# A nanobody interface with a bacterial lipoprotein

The target was a periplasmic or secreted lipoprotein from bacteria.

Target sequence: MSSALPVLSGREVVRVFETFGWQVARQSVSHIIMVKEGEQVTLSVPDHREVAKGTLRSLIRTAGITVQEFVSGMR

Starting nanobody, numbered sequentially along the chain: QLQLVESGGGLVQAGGSLRLSCTASGSTSLMGWFRQGPGKEREFVAVITGSGGSTYYVDSVKGRFTISRDNAKNTLYLQMNSLKSEDTAVYYCAARSANDVSFYRYWGKGTRVTVSS

Computed backbone of the complex, before any changes:
Amino acid sequence: MSSALPVLSGREVVRVFETFGWQVARQSVSHIIMVKEGEQVTLSVPDHREVAKGTLRSLIRTAGITVQEFVSGMR
Amino acid sequence: QLQLVESGGGLVQAGGSLRLSCTASGSTSLMGWFRQGPGKEREFVAVITGSGGSTYYVDSVKGRFTISRDNAKNTLYLQMNSLKSEDTAVYYCAARSANDVSFYRYWGKGTRVTVSS
């Protein structure tokens, strides 16, 4: 069984993280940097048509949420 | 309509320090500093969240620059230490309103910083 994570673009990933209070701070050619109130870490989302699932799992862990929470924000 | 006014620019010797200020005419959320050097595109420098709880810096200024804010005064600061000639630029304050999730909508007119060798 494949993971619960679908194939998403970088911009789709950013939109989901926005529902969890992350904000775009900087957009470079290759990456979108997100920050969140009170969090010391940042998210560096590749601005690709398809974000590798391993990369996405790492971002979700860094954001401090579960895969199931992330998927719920896709709605 | 949010207005941003920068101040504190000037001429300073390499290795020196300078503190920039930016006063906002109203409440803001995410605020940041950008800069544009001679003949270059505007580049990101630093950002701070609305409460001041989180910051992020471009690698070239880490350890040398400190972004901070005083929300009682609607004022953003950039403390610049160990200045280099590469830091010569017009520095711009930028902000997003509390209800705006888009990128930076509001910009100041800039304050000039010149670092002499």
């Amino acid at each position: 069984m494949s993971s619960a994570l679908p194939v998403l673009s970088g911009r789709e990933v950013v939109r989901v993280f926005e529902t969890f209070g992350w904000q775009v701070a900087r957009q470079s050619v290759s990456h979108i940097i997100m920050v969140k109130e009170g969090e010391q870490v940042t998210l560096s989302v590749p601005d690709h048509r398809e974000v590798a699932k391993g990369t996405l799992r790492s971002l979700i862990r860094t954001a401090g949420i579960t895969v199931q929470e992330f998927v719920s924000g896709m709605r | 309509q949010l207005q941003l006014v920068e101040s504190g620019g000037g001429l300073v010797q390499a290795g020196g320090s300078l503190r920039l200020s930016c006063t906002a005419s109203g409440s803001t959320s995410l605020m940041g500093w950008f800069r544009q050097g001679p003949g270059k595109e505007r580049e990101f420098v630093a950002v701070i969240t609305g409460s001041g709880g989180s910051t992020y810096y471009v690698d070239s200024v880490k350890g040398r620059f400190t972004i901070s804010r005083d929300n009682a005064k609607n004022t953003l600061y950039l403390q610049m230490n160990s200045l280099k000639s590469e830091d010569t630029a017009v520095y711009y304050c930028a902000a997003r309103s509390a209800n705006d999730v888009s990128f930076y909508r509001y910009w100041g007119k800039g304050t000039r910083v010149t670092v002499s060798s």

All structures and binding outcomes here were computed, not measured.

## The CDR2 loop and the target's strands

The first variant was G50D+Y104T, and with it the binder was predicted to bind far worse than the starting design. The binder's Gly50 had hydrogen-bonded through its backbone to the target's Glu37, in a loop, and its Tyr104 to the backbone of the target's Ala25, in a strand. The variant could not be placed reliably, and neither replacement could be blamed alone. The starting design remained the current lead.

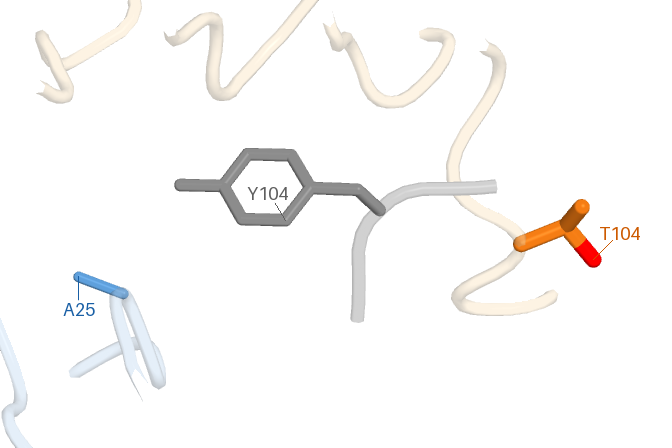
Y104T is laid onto the earlier pose beside target Ala25, with the old side chain gray, the new one orange and the target blue. Only one of the repeated predictions is pictured each time, with dashes for its possible hydrogen bonds; some don't hold up in repeat predictions, and the text doesn't count them.

Applied to the current lead, T49G+G50R strongly disfavored predicted binding. The binder's Thr49, in CDR2, had rested against target Val35 and Glu37 and hydrogen-bonded to the latter. No dependable complex emerged. Glycine removed that side chain while arginine added bulk next door, and either might have unsettled the loop.

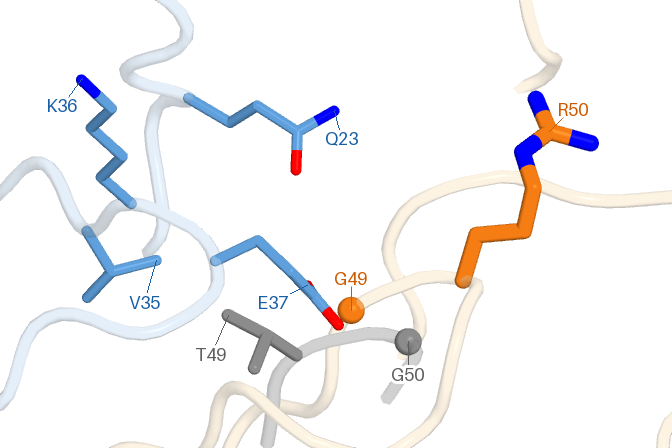
T49G+G50R is shown with target Gln23, Val35, Lys36 and Glu37.

T49E+Y104F likely disfavored complex formation, by a wide computed margin. Glutamate put a negative charge where the binder had bonded to the target's acidic Glu37, and phenylalanine lacked the hydroxyl that had reached target Ala25. Both were plausible costs, though there was no trustworthy structure to check them against.

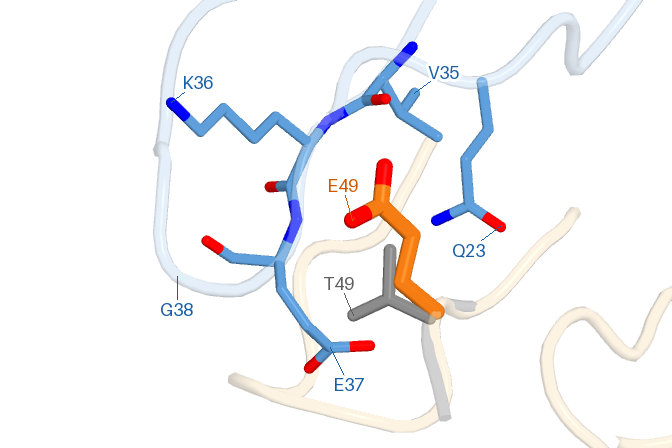
T49E is laid onto the earlier pose near target Gln23, Val35, Lys36, Glu37 and Gly38.

Under R96Y+Y104M, modelled affinity moved sharply downward. Both positions lay in the binder's CDR3, where Arg96 had only grazed target Gln23 and Val24. Methionine could not reproduce the tyrosine's bond to target Ala25, but the variant's placement was uncertain, as was each replacement's share of the loss.

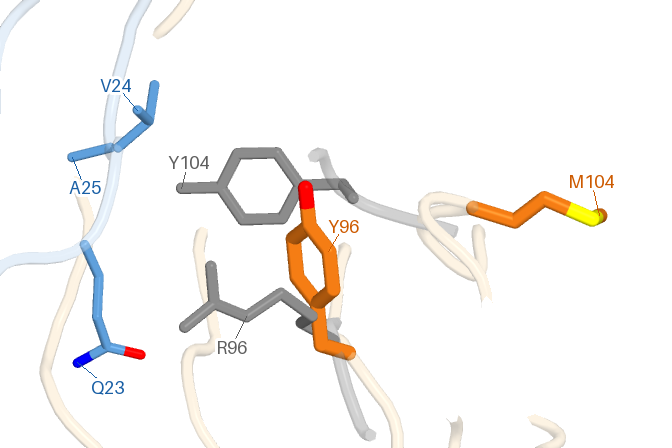
R96Y+Y104M is overlaid on the earlier pose with target Gln23, Val24 and Ala25.

By the model's reckoning, the Y56W variant was a much weaker binder than the current lead. The binder's Tyr56 had lain against Ile33 and Thr42 of the target, and with tryptophan no convincing arrangement was found. Being aromatic was evidently not enough. The larger ring may not have fitted, or the hydroxyl may have mattered.

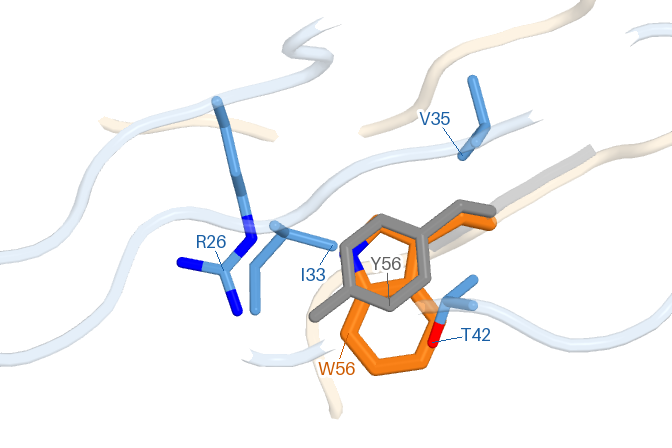
Y56W appears among target Arg26, Ile33, Val35 and Thr42.

## Around the target's Glu37

When T49S+G50S was made, the binder was expected to bind far worse. Both original residues had hydrogen-bonded to target Glu37, and the serine pair gave no reliable complex. These were small chemical steps, a methyl group removed and a short side chain added, which suggested that this stretch had little tolerance for change.

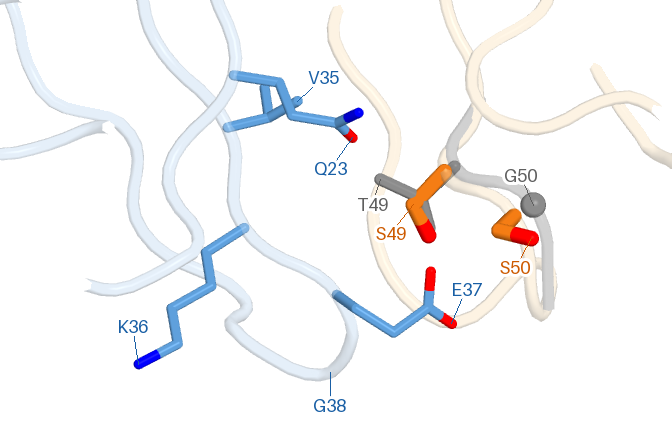
T49S+G50S is shown with target Gln23, Val35, Lys36, Glu37 and Gly38.

Applied alone to the current lead, T49S disfavored predicted binding, less severely than the pair had, and again left the binder's position unresolved. Serine kept a hydroxyl and gave up only threonine's methyl group. The natural inference was that the branched shape mattered, whether by packing against target Val35 or by aiming the hydroxyl at target Glu37.

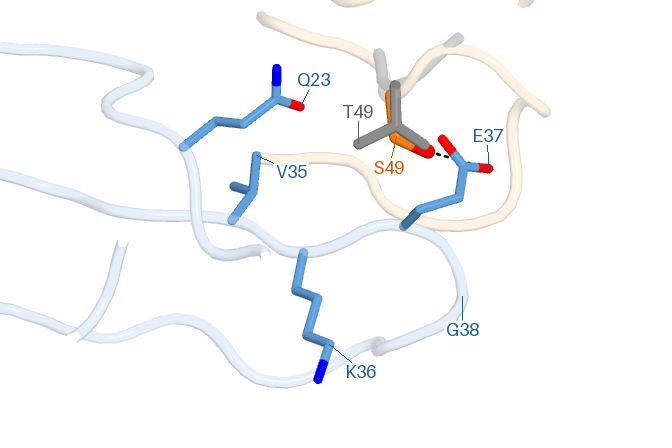
T49S alone is shown with target Gln23, Val35, Lys36, Glu37 and Gly38.

T49N+S51P, the predictions said, heavily disfavored complex formation. Like Thr49, the binder's Ser51 had touched target Glu37, bonding to it through both backbone and side chain. No credible pose remained. Asparagine lacked threonine's shape, and proline had no backbone NH to donate, so either could have been responsible.

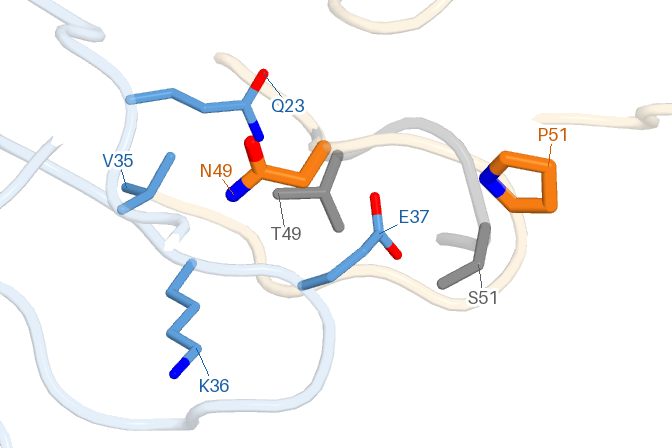
T49N+S51P is laid onto the earlier pose beside target Gln23, Val35, Lys36 and Glu37.

Under S51K, predicted affinity moved upward. Lysine gave up serine's side-chain hydrogen bond to target Glu37 but kept the backbone bond and the packing, and the binder's Gly52 and Gly53 gained backbone bonds to that same glutamate. A positive charge near a carboxylate may have helped, although no salt bridge appeared. The visible gain lay in the neighboring backbone, which seemed to cradle the glutamate more fully. S51K was carried forward in the current lead.

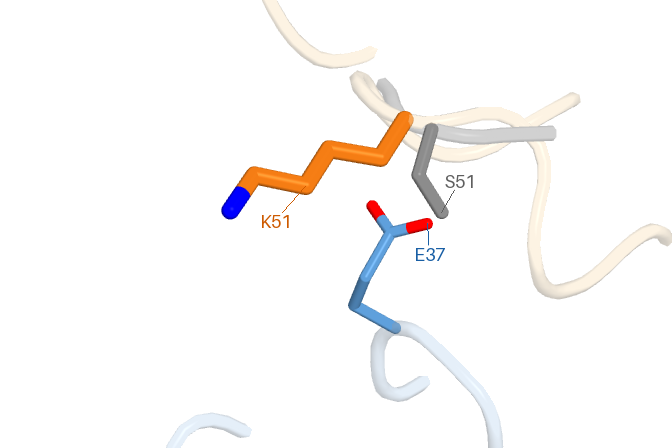
S51K is shown beside target Glu37.

## CDR3 and the CDR2 turn

The model judged the R96E variant a far weaker binder than the current lead. In that lead, the binder's Arg96 hydrogen-bonded to the backbone of target Val24. Glutamate could not donate such a bond, and it also reversed the charge. With no settled pose for the variant, those two effects could not be separated.

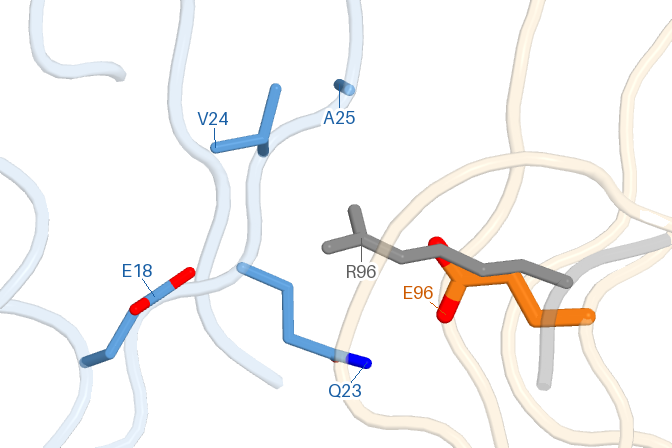
R96E is overlaid on the earlier pose with target Glu18, Gln23, Val24 and Ala25.

With Y104F on its own, the binder was predicted to bind worse. The ring remained but only brushed target Ala25, and the hydrogen bond to that residue's backbone was gone. This variant isolated the tyrosine's hydroxyl, and it suggested that the target's strand needed a polar partner there, which a bare ring could not supply.

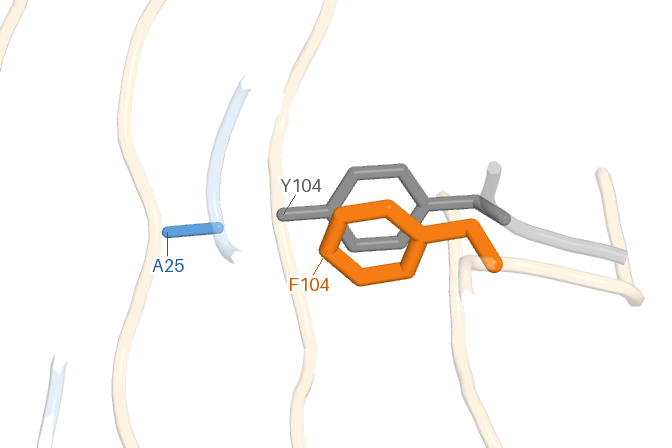
Y104F is shown beside target Ala25.

Applied to the current lead, G52L greatly disfavored computed binding. Leucine kept the backbone bond to target Glu37 and even added packing against target Glu37 and Gly38, but the binder's Gly53 lost its own bond to the glutamate. Glycine can adopt backbone angles that other residues resist, so the extra contact may have come at the expense of the turn's shape.

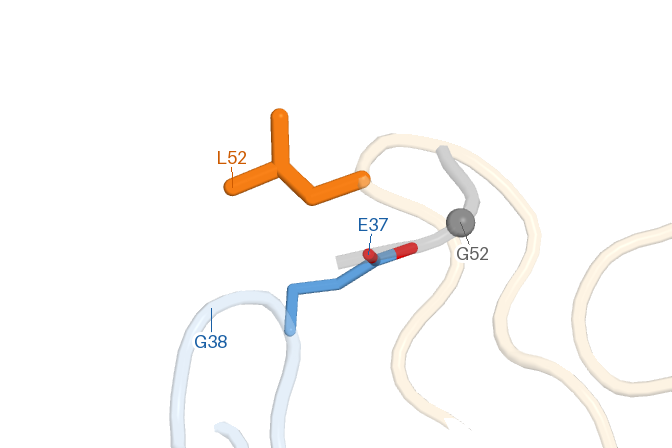
G52L appears with target Glu37 and Gly38.

T49M+R96L likely disfavored complex formation, and the predicted drop was large. The replacements removed the binder's hydroxyl facing target Glu37 and its hydrogen-bond donor facing target Val24, leaving hydrophobic side chains at both places. The model could not seat this variant with confidence, so the cause stayed unassigned.

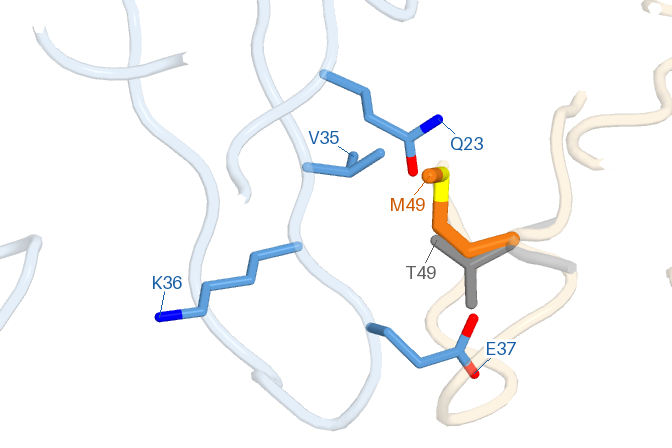
T49M is laid onto the earlier pose near target Gln23, Val35, Lys36 and Glu37.

Under R96V+F103M, modelled affinity hardly moved, and the current lead was kept. The binder's Arg96 had bonded to target Val24 and its Phe103 had leaned on target Gln27, whereas neither new residue held a lasting contact. The binder's Leu30 gained packing against target Gln23, perhaps in compensation. Arginine was therefore dispensable in this setting, hinting that R96E had suffered from more than a missing bond, possibly from its negative charge.

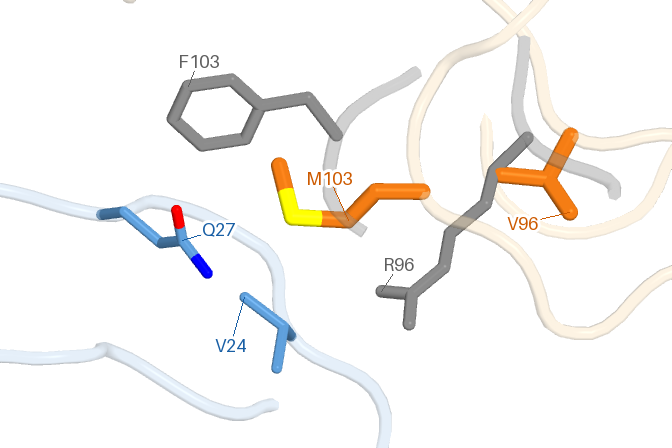
R96V+F103M is shown with target Val24 and Gln27, the old binder laid onto the new pose.

## The target's Gln23 strand and Glu37 loop

By the model's reckoning, T49H made a much weaker binder than the current lead. A compact threonine that had fitted against target Val35 and Glu37 gave way to an imidazole ring, and no clear binding mode survived. Histidine could form hydrogen bonds too, so, as with serine, shape seemed the likelier problem.

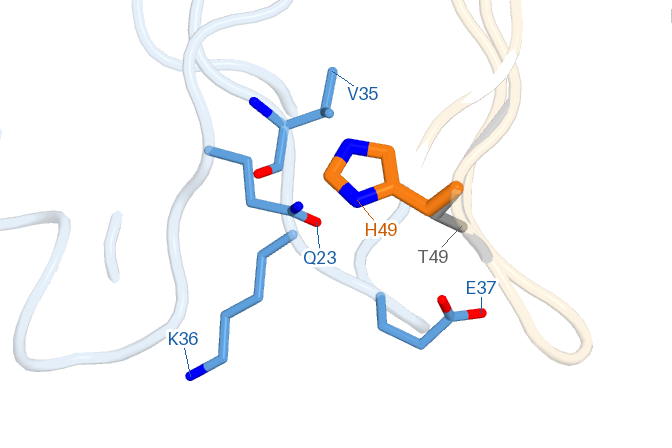
T49H is overlaid on the earlier pose with target Gln23, Val35, Lys36 and Glu37.

Once L30G+R96K was made, the binder was expected to bind far worse. Its Leu30, in CDR1, had lightly touched target Gln23, Val24, Ala25 and Val35, while its Arg96 had bonded to the Val24 backbone. Keeping the positive charge did not secure a reliable pose. Losing leucine may have left a gap, but that replacement was never tested alone.

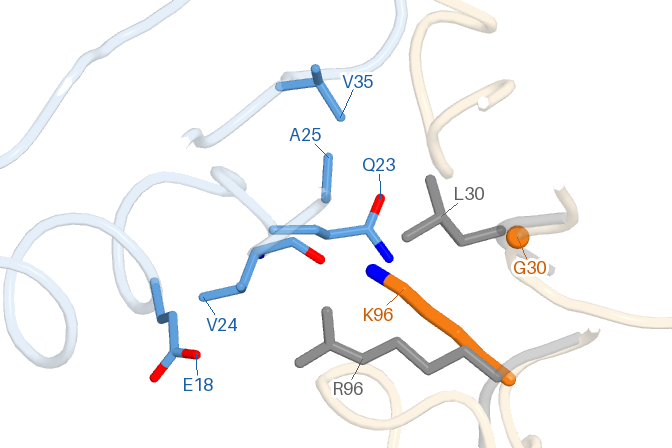
L30G+R96K is laid onto the earlier pose among target Glu18, Gln23, Val24, Ala25 and Val35.

Introduced into the current lead, G52R strongly disfavored predicted binding. The binder's Gly52 had offered its backbone to target Glu37, and with arginine the complex became too uncertain to read. A positive charge near that glutamate was thus no general recipe. Taken with G52L, the result suggested that this position needed glycine's small size or flexibility.

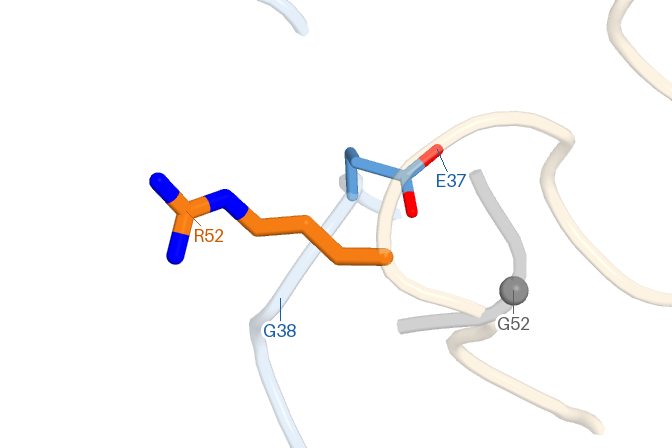
G52R is overlaid on the earlier pose beside target Glu37 and Gly38.

T49H+G52K likely disfavored complex formation, with a steep computed loss. Both replaced binder residues had bonded to target Glu37, and the new ones could not be located with any assurance. Since T49H had been very costly by itself, this pair revealed little about the lysine.

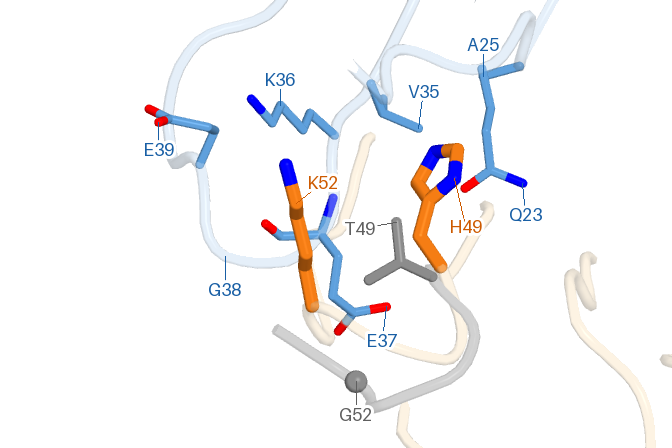
T49H+G52K is laid onto the earlier pose with target Gln23, Ala25, Val35, Lys36, Glu37, Gly38 and Glu39.

Under G53T+F103L, predicted affinity moved upward. The binder's Thr53 kept the backbone bond to target Glu37 and added side-chain hydrogen bonds to that glutamate and to the backbone of target Gly38. In CDR3, Leu103 settled against target Val24 and Ala25, whereas phenylalanine had touched target Gln27. There were losses too: the binder's Gly52 no longer bonded to target Glu37, nor its Ser54 to target Gly38.

A small hydroxyl side chain plausibly suited the polar loop, and an aliphatic one the small hydrophobic residues of the strand. No variant isolated either replacement, so the credit belonged to the pair, and both were carried forward.

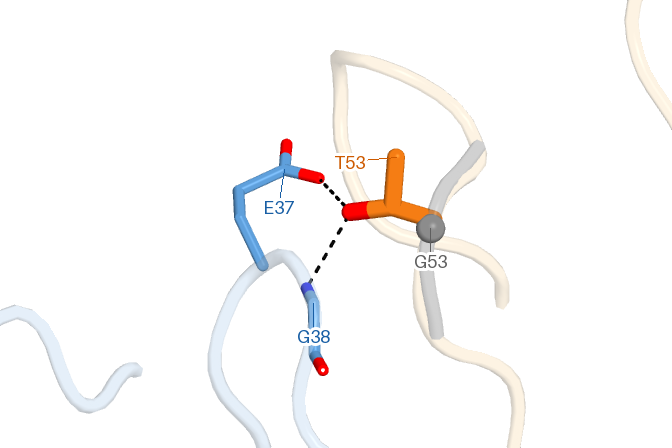
G53T is shown with target Glu37 and Gly38.

## The interface as a whole

The best design overall carried S51K+G53T+F103L. It was predicted to bind far better than the starting nanobody, with moderate confidence in the modelled interface.

Final sequence: QLQLVESGGGLVQAGGSLRLSCTASGSTSLMGWFRQGPGKEREFVAVITGKGTSTYYVDSVKGRFTISRDNAKNTLYLQMNSLKSEDTAVYYCAARSANDVSLYRYWGKGTRVTVSS

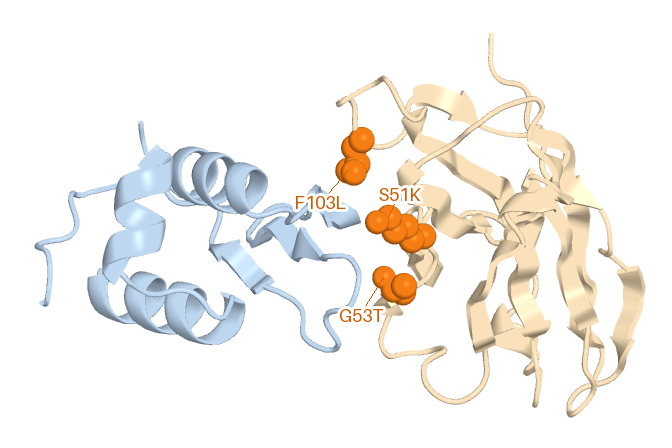
The whole final complex is shown with the target pale blue, the binder pale orange and the side chains that differ from the start as orange spheres.

So what did this target want from a binder? Above all, the predictions favored a CDR2 loop that surrounded the target's Glu37 with hydrogen bonds, from backbone as well as side chains. On the binder, that meant threonine at 49, lysine at 51 and glycine at 52. Glycine also looked safest at 50, though it was only replaced alongside other changes. The small hydroxyl side chains of Thr53 and Ser54 extended the network to the backbone of the target's loop.

Along the target's strands, the predictions favored tyrosine at binder position 104, with its hydroxyl reaching the backbone of target Ala25. They preferred tyrosine to tryptophan at 56, where the final design contacted target Ile33 and Thr42 and hydrogen-bonded to target Arg26. Leucine at 103 was favored in company with Thr53. The binder's Leu30, Phe44 and Val47 supplied packing against target Gln23, Arg26 and Ala25, respectively, although Phe44 and Val47 were never varied.

The changes to avoid, by these predictions, were replacing the binder's Thr49 even with serine, putting a large side chain at 52, placing glutamate at 96 and stripping the hydroxyl from 104. Added bulk or a complementary charge was not enough by itself, and the favored designs kept the binder's backbone closely engaged with the target's loop.